# Antibody Fv variants against a transposon-transfer assisting protein

The target was the transposon-transfer assisting protein from Bacillota.

Target sequence: MMDLAMNFDADECLVTAMFDKGNRNDTMEAIDHIIPFLKGDADMIGLVCNTIRKLFCMSDEGYEVFLMDLEEYKMELEEEEEE

Starting Fv, numbered sequentially along each chain: VH: QITLKESGPTLVKPTQTLTLTCTFSGFSLNTLNNRVSWIRQPPGKALEWLASITFKDTNYNNPSLKSRLTVTKDTSKNQVVLTMTNMDPVDTATYYCARLRFRPEGLYVADVWGQGTLVTVSS VL: DIQMTQSPSSLSTSVGDRVTITCRASQGIYKYLAWYQQKPGKAPKLLIYAADRLQSGVASRFSGSGSGTDFTFTISSLQPEDVATYFCQQTLDPFQTFGQGTKLEIK

Modelled complex:
Amino acid sequence: MMDLAMNFDADECLVTAMFDKGNRNDTMEAIDHIIPFLKGDADMIGLVCNTIRKLFCMSDEGYEVFLMDLEEYKMELEEEEEE
Amino acid sequence: QITLKESGPTLVKPTQTLTLTCTFSGFSLNTLNNRVSWIRQPPGKALEWLASITFKDTNYNNPSLKSRLTVTKDTSKNQVVLTMTNMDPVDTATYYCARLRFRPEGLYVADVWGQGTLVTVSS
Amino acid sequence: DIQMTQSPSSLSTSVGDRVTITCRASQGIYKYLAWYQQKPGKAPKLLIYAADRLQSGVASRFSGSGSGTDFTFTISSLQPEDVATYFCQQTLDPFQTFGQGTKLEIK
């Protein structure tokens, strides 16, 4: 059911922005790849799993709209890069 | 520009408590992007991780230090504070704080370090 | 606890030579390994992360390889400014652990 309200918090937006591959399925796949390596990191494993769950419940068209909202987070990631 | 700087006493006596402050700029501890770690290096010896603080206030402490360590943060001041109790001459080292940046390819990587502060423990 | 063991402990070689330093993890860490350079009296500087990715601003003569438990750091042609101690560090476990270091000198 794709009409559920999906609220992404700031951290979930950052995870999505970091792993974005231009479409929902490839982004979910990129995030899923790292899950086995996070088992010793309780903060990250919960955040990443919740993010994937929310992306799974979203339509592909919804993801395209969501990408527009992610632009500010992508800019934040660039601003905090080591120079 | 991202910077970190360690401050605090450079000489402490055995049994005293050490308090060091890491003041940083150019990043925030409010998101998953960044952690701060305290790492020390005795003269001429290897690096030893002490503690890390996360965006959720979770502390990861080196278990070999038997709860001698407390790390707190004040995100409004861009500061992280390390407290280490019952100092001993073997704790003489240069103390660093470092920014750990999350990277999908490498997880948390210490990409920016403070200059370090030498703390000498002697009577 | 993931222990990191470097080899050799020290190395003396000539300008222009190829330098190889190895690092072994006590358990599998996939590619989550970083290499640092530390010059006397200075803080460590990140050179390589994710086993083989060059940090921004780092010279291309530095490289890394490996996965699992066995990792290699290479300087393709040693320069005088590369005299330093080099450390590996696993980045998988939040309980950070570092190799003991390799001191590199010029003959």

All structures, and every gain, loss or lack of change in binding, were computed rather than measured.

1. The first design changed K to S at VH position 56, where the lysine lay against target D43. This variant was predicted to bind less strongly than the start, which remained the running best. The complex could not be modelled reliably, so the serine's contacts were unknown. A long, positive side chain may have suited the nearby aspartate better.

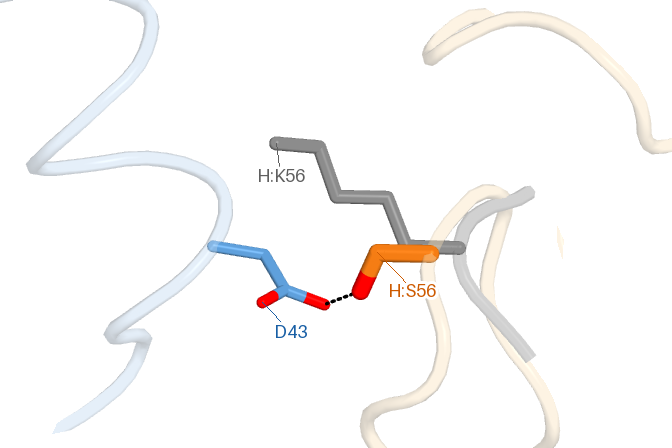
K to S at VH position 56 near target D43, with the old side chain gray, the new one orange and target residues blue. The close-ups each come from a single predicted structure, whose polar contacts are dashed; the discussion ignores those that don't recur across predictions.

2. The next edit was Y to F at VL position 32, whose ring touched target F37. Following this edit, predicted binding was enhanced, and the design became the running best. The phenylalanine kept F37 and added target I34, which VH L107 also reached. Removing the hydroxyl plausibly let the ring settle into this nonpolar patch.

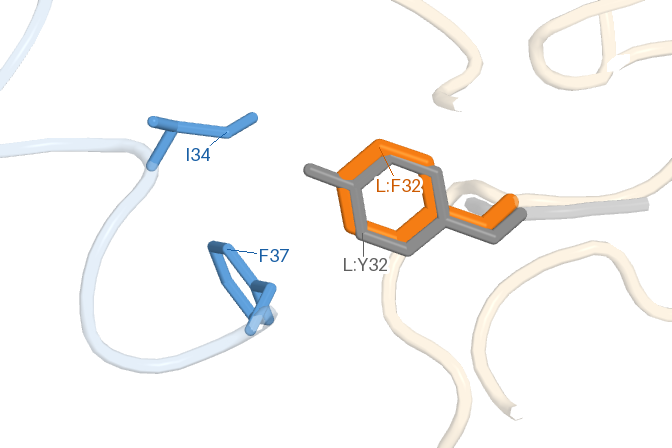
Y to F at VL position 32, with target I34 and F37.

3. This design combined T to S at VH position 58, L to A at VH position 107 and Y to D at VL position 30. The threonine had hydrogen-bonded to target D43, the leucine had touched target I34, and the tyrosine target F37. With these edits, the binder was expected to bind worse than the running best, so they were dropped. The serine and aspartate kept their partners, but the alanine lost I34. Reduced cover of the nonpolar patch was a possible cause, though no edit was tested alone.

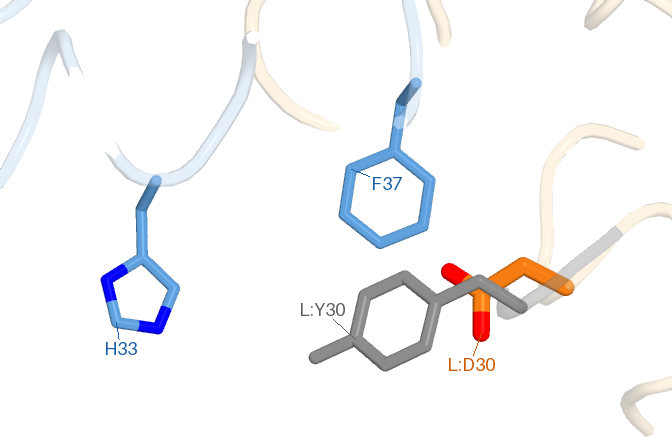
Y to D at VL position 30, with target H33 and F37.

4. The edit was S to N at VL position 56, which only grazed target E82 and E83. The result was a predicted hit comparable to the running best, and the edit was not kept. The asparagine found no lasting contact, suggesting that this peripheral position contributed little with either residue.

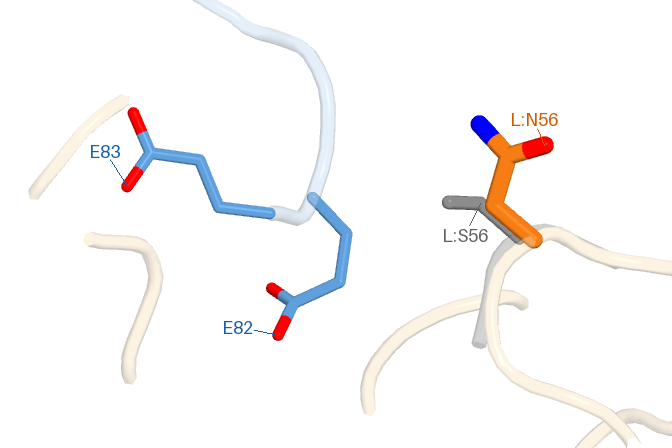
S to N at VL position 56, with target E82 and E83.

5. This design changed F to Y at VH position 102, which sat against target M18, F19 and M44. The variant was predicted to bind far less strongly than the running best and was discarded. No dependable structure emerged to show why. One inference was that the added hydroxyl was costly to bury among nonpolar side chains.

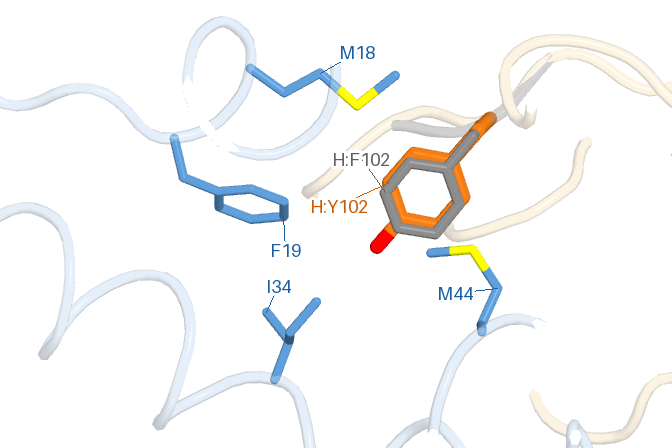
F to Y at VH position 102, with target M18, F19, I34 and M44.

6. The edit was R to S at VH position 99, where the arginine hydrogen-bonded to the backbone of target E80. Following the edit, computed binding was essentially unaltered, and the running best stood. The serine made no stable contact, but VH R101 gained a salt bridge to E80, perhaps offsetting this and other nearby losses.

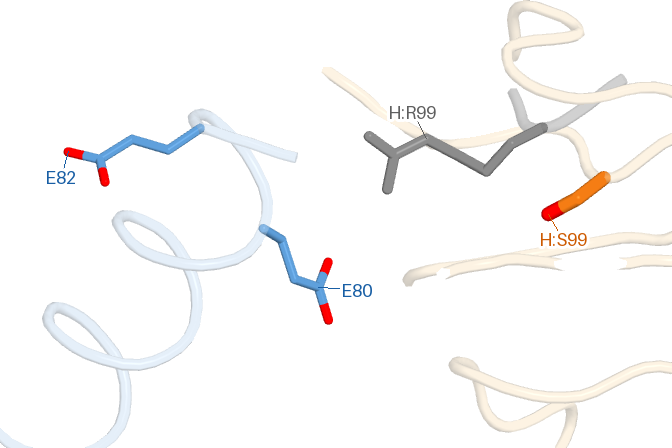
R to S at VH position 99, with target E80 and E82.

7. Two VH edits came together, F to M at position 55 and Y to G at position 60. The phenylalanine had touched target D11, while the tyrosine had hydrogen-bonded to target D41 and the backbone of target A42. With both made, the binder was predicted to bind about equally well, and neither was carried forward. Neither new residue held a contact. Gains elsewhere, including a salt bridge from VH R99 to target E80, may have compensated.

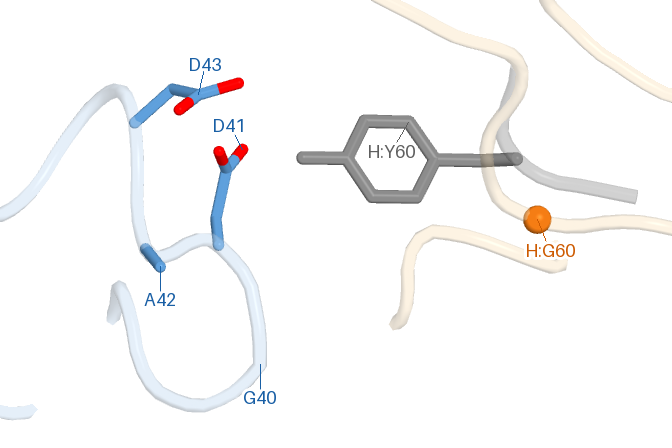
Y to G at VH position 60, with target G40, D41, A42 and D43.

8. This design changed Q to R at VL position 55, which had just brushed target E82. It was a stronger predicted hit than the running best and replaced it. The arginine rested against E82, and VH R103 gained a salt bridge to target E81. Extra positive charge likely suited the target's glutamate-rich tail.

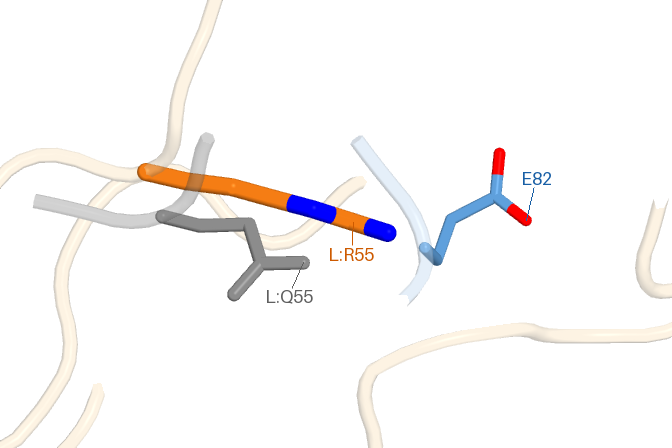
Q to R at VL position 55, with target E82.

9. The edits were R to Y at VH position 99, R to K at VH position 101 and P to A at VL position 94. VH R99 had hydrogen-bonded to the target backbone at E80, and VH R101 at L77, also forming salt bridges with target E80 and E81. The proline had skimmed target G40 and D41. This variant was expected to bind far less strongly than the running best and was set aside. The lysine kept the E81 bridge and bonded to the E80 backbone, but lost the E80 bridge and the L77 bond. The tyrosine scarcely reached E80, and the alanine had no regular partner. A looser hold around E80 was a plausible cause, but the edits' effects could not be separated.

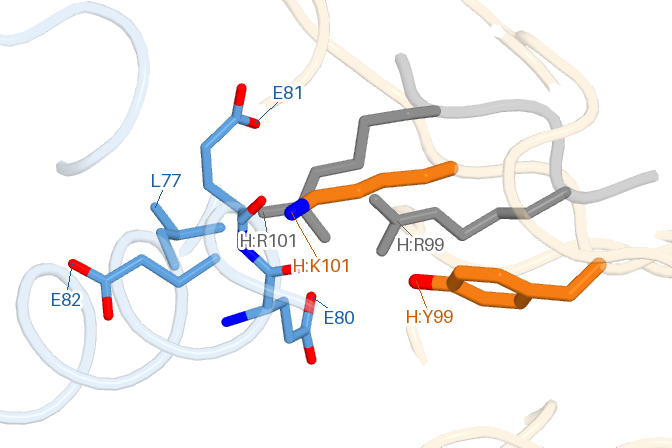
R to Y at VH position 99 and R to K at VH position 101, with target L77, E80, E81 and E82.

10. This design paired N to A at VH position 33 with L to E at VL position 92. The asparagine had hydrogen-bonded to target E80, and the leucine had leaned on target F37. Following these edits, modelled binding was enhanced, and both entered the running best. The alanine lightly touched target L14, M18, L77 and E80, while the glutamate stayed on F37. VL Y30 gained target H33, and VL F32 lost target I34. Alanine may have suited its largely nonpolar surroundings, but the contacts did not clearly explain the gain.

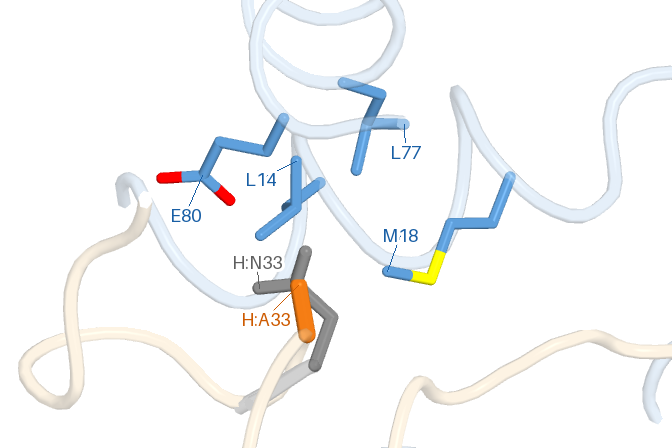
N to A at VH position 33, with target L14, M18, L77 and E80.

11. The edits were F to K at VH position 27, F to I at VH position 102 and E to V at VL position 92. On the target, the first residue had touched E80, the second M18, F19 and M44, and the third F37. With all three edits, the binder was expected to bind far worse, so the running best stayed. The lysine shifted to target E76, and the valine kept F37. The isoleucine met target I34, L38 and M44 but left M18 and F19. Losing the ring there may have mattered, consistent with the sensitivity seen in design 5, although this edit was not isolated.

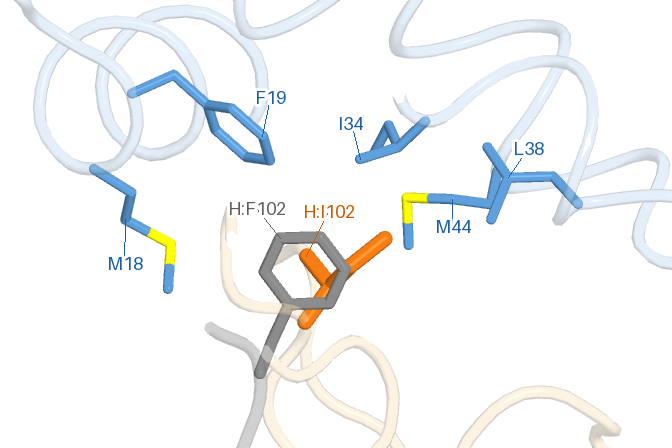
F to I at VH position 102, with target M18, F19, I34, L38 and M44.

12. This design changed F to Y at VH position 55, then in marginal contact with target D11, D43 and L47. It was a weaker predicted hit than the running best and was not adopted. The tyrosine lay against D11 and hydrogen-bonded to it, but VH L32 lost target L14, and VH F27 and S28 lost target E80. The new bond may have come at the price of a shifted fit.

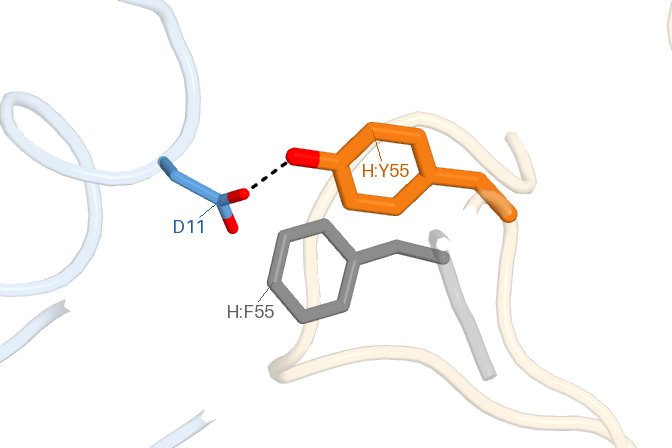
F to Y at VH position 55 near target D11, with the old binder superimposed on the new model.

13. Three VH edits were combined: L to F at position 32, F to Y at position 55 and Y to F at position 108. The leucine had nestled against target L14, V15, M18, M44 and L47. VH F55 had grazed target D11, D43 and L47, and VH Y108 target D41 and M44. This variant was predicted to bind more strongly, and it became the running best. VH F32 kept the leucine's partners and added D11, including a backbone hydrogen bond. VH F108 settled against M44, while VH Y55 made only faint contact. Since the position 55 edit alone had been unfavorable, the gain likely came from one or both new phenylalanines fitting the nonpolar surface better.

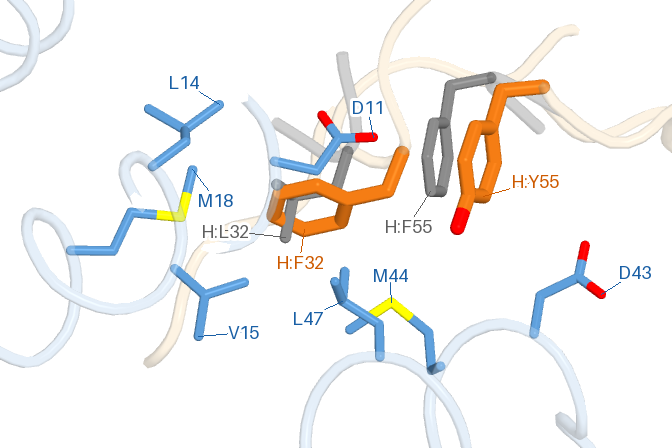
L to F at VH position 32 and F to Y at VH position 55, with target D11, L14, V15, M18, D43, M44 and L47.

14. The VH edits were R to Y at position 35 and R to K at position 101. The first arginine had formed a salt bridge with target D41, and the second had rested on target E80. Following these edits, predicted binding was reduced, and the running best was retained. The tyrosine replaced the bridge with a hydrogen bond, and the lysine only brushed target L77, E80 and E81. Poorer pairing with acidic residues at either site could have been responsible.

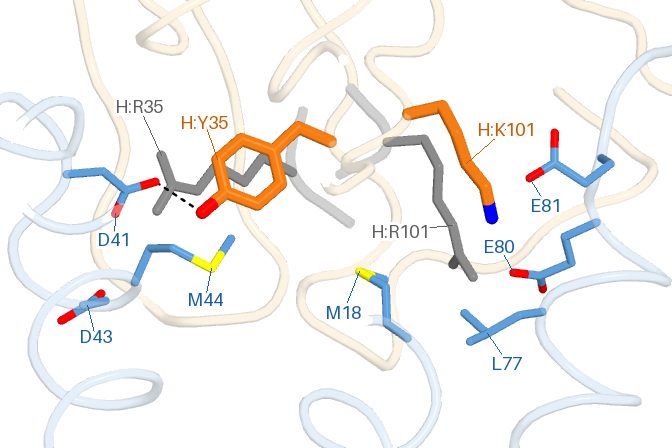
R to Y at VH position 35 and R to K at VH position 101, with target residues including D41, L77, E80 and E81.

15. This design changed Y to W at VH position 55, which lightly touched target D11, D43 and L47. With this edit, the binder was expected to bind about as well as the running best, which kept its tyrosine. The tryptophan hydrogen-bonded to D11 and lay against target D43, M44 and L47. The contacts did not explain why this closer fit brought no benefit.

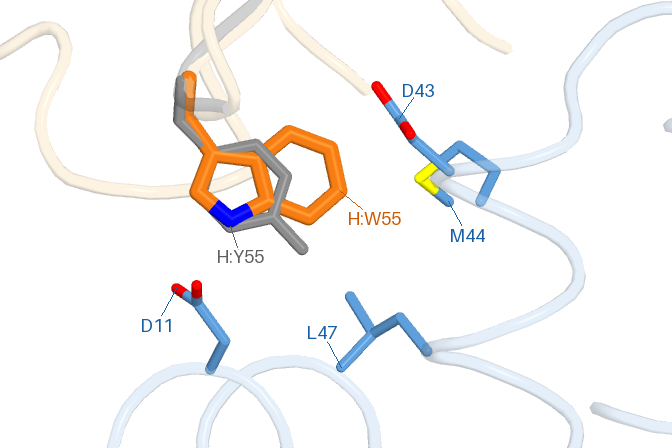
Y to W at VH position 55, with target D11, D43, M44 and L47.

16. The edit was P to A at VH position 104, which touched target M18 and F19. The result was a predicted hit comparable to the running best, and the proline stayed. The alanine kept only F19, while VL Y49 gained a hydrogen bond to target E81, possibly balancing the loss.

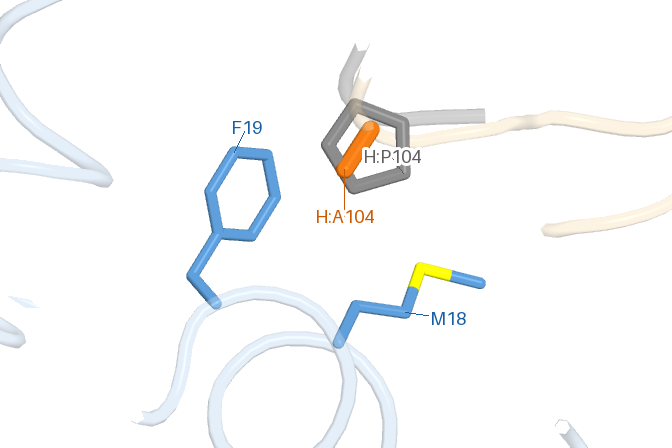
P to A at VH position 104, with target M18 and F19.

The overall best was design 13, predicted to bind far better than the start, with a confidently modelled interface. Its VH carried L to F at position 32, N to A at 33, F to Y at 55 and Y to F at 108. Its VL carried Y to F at position 32, Q to R at 55 and L to E at 92.

Its sequence was: VH: QITLKESGPTLVKPTQTLTLTCTFSGFSLNTFANRVSWIRQPPGKALEWLASITYKDTNYNNPSLKSRLTVTKDTSKNQVVLTMTNMDPVDTATYYCARLRFRPEGLFVADVWGQGTLVTVSS VL: DIQMTQSPSSLSTSVGDRVTITCRASQGIYKFLAWYQQKPGKAPKLLIYAADRLRSGVASRFSGSGSGTDFTFTISSLQPEDVATYFCQQTEDPFQTFGQGTKLEIK

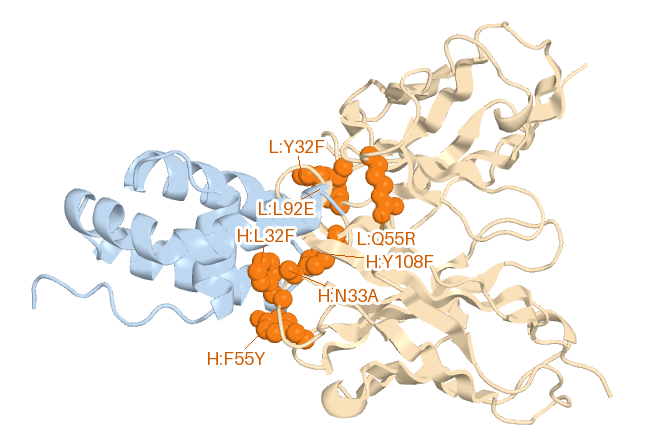
The whole final complex, with the target pale blue, the binder pale orange and side chains differing from the start as orange spheres.

The predictions favored nonpolar rings on the target's hydrophobic helices. The clearest cases were VH F102 on target M18, F19 and M44, and VL F32 on target F37, where single edits each put phenylalanine ahead of tyrosine. VH F32 and F108 extended the cover around M44, though they were supported only jointly, as were VH A33 and VL E92.

Near the target's acidic residues, the predictions favored long, positive side chains: VH K56 by D43 and VL R55 at the glutamate tail. Combined edits also pointed, less certainly, to keeping VH R35 at target D41 and VH R101 at target E80. VH positions 99 and 104 each tolerated a small replacement. The predictions argued against adding a hydroxyl at VH 102, trimming the side chains over target I34 and F37, and assuming that another hydrogen bond, as at VH 55, meant tighter predicted binding.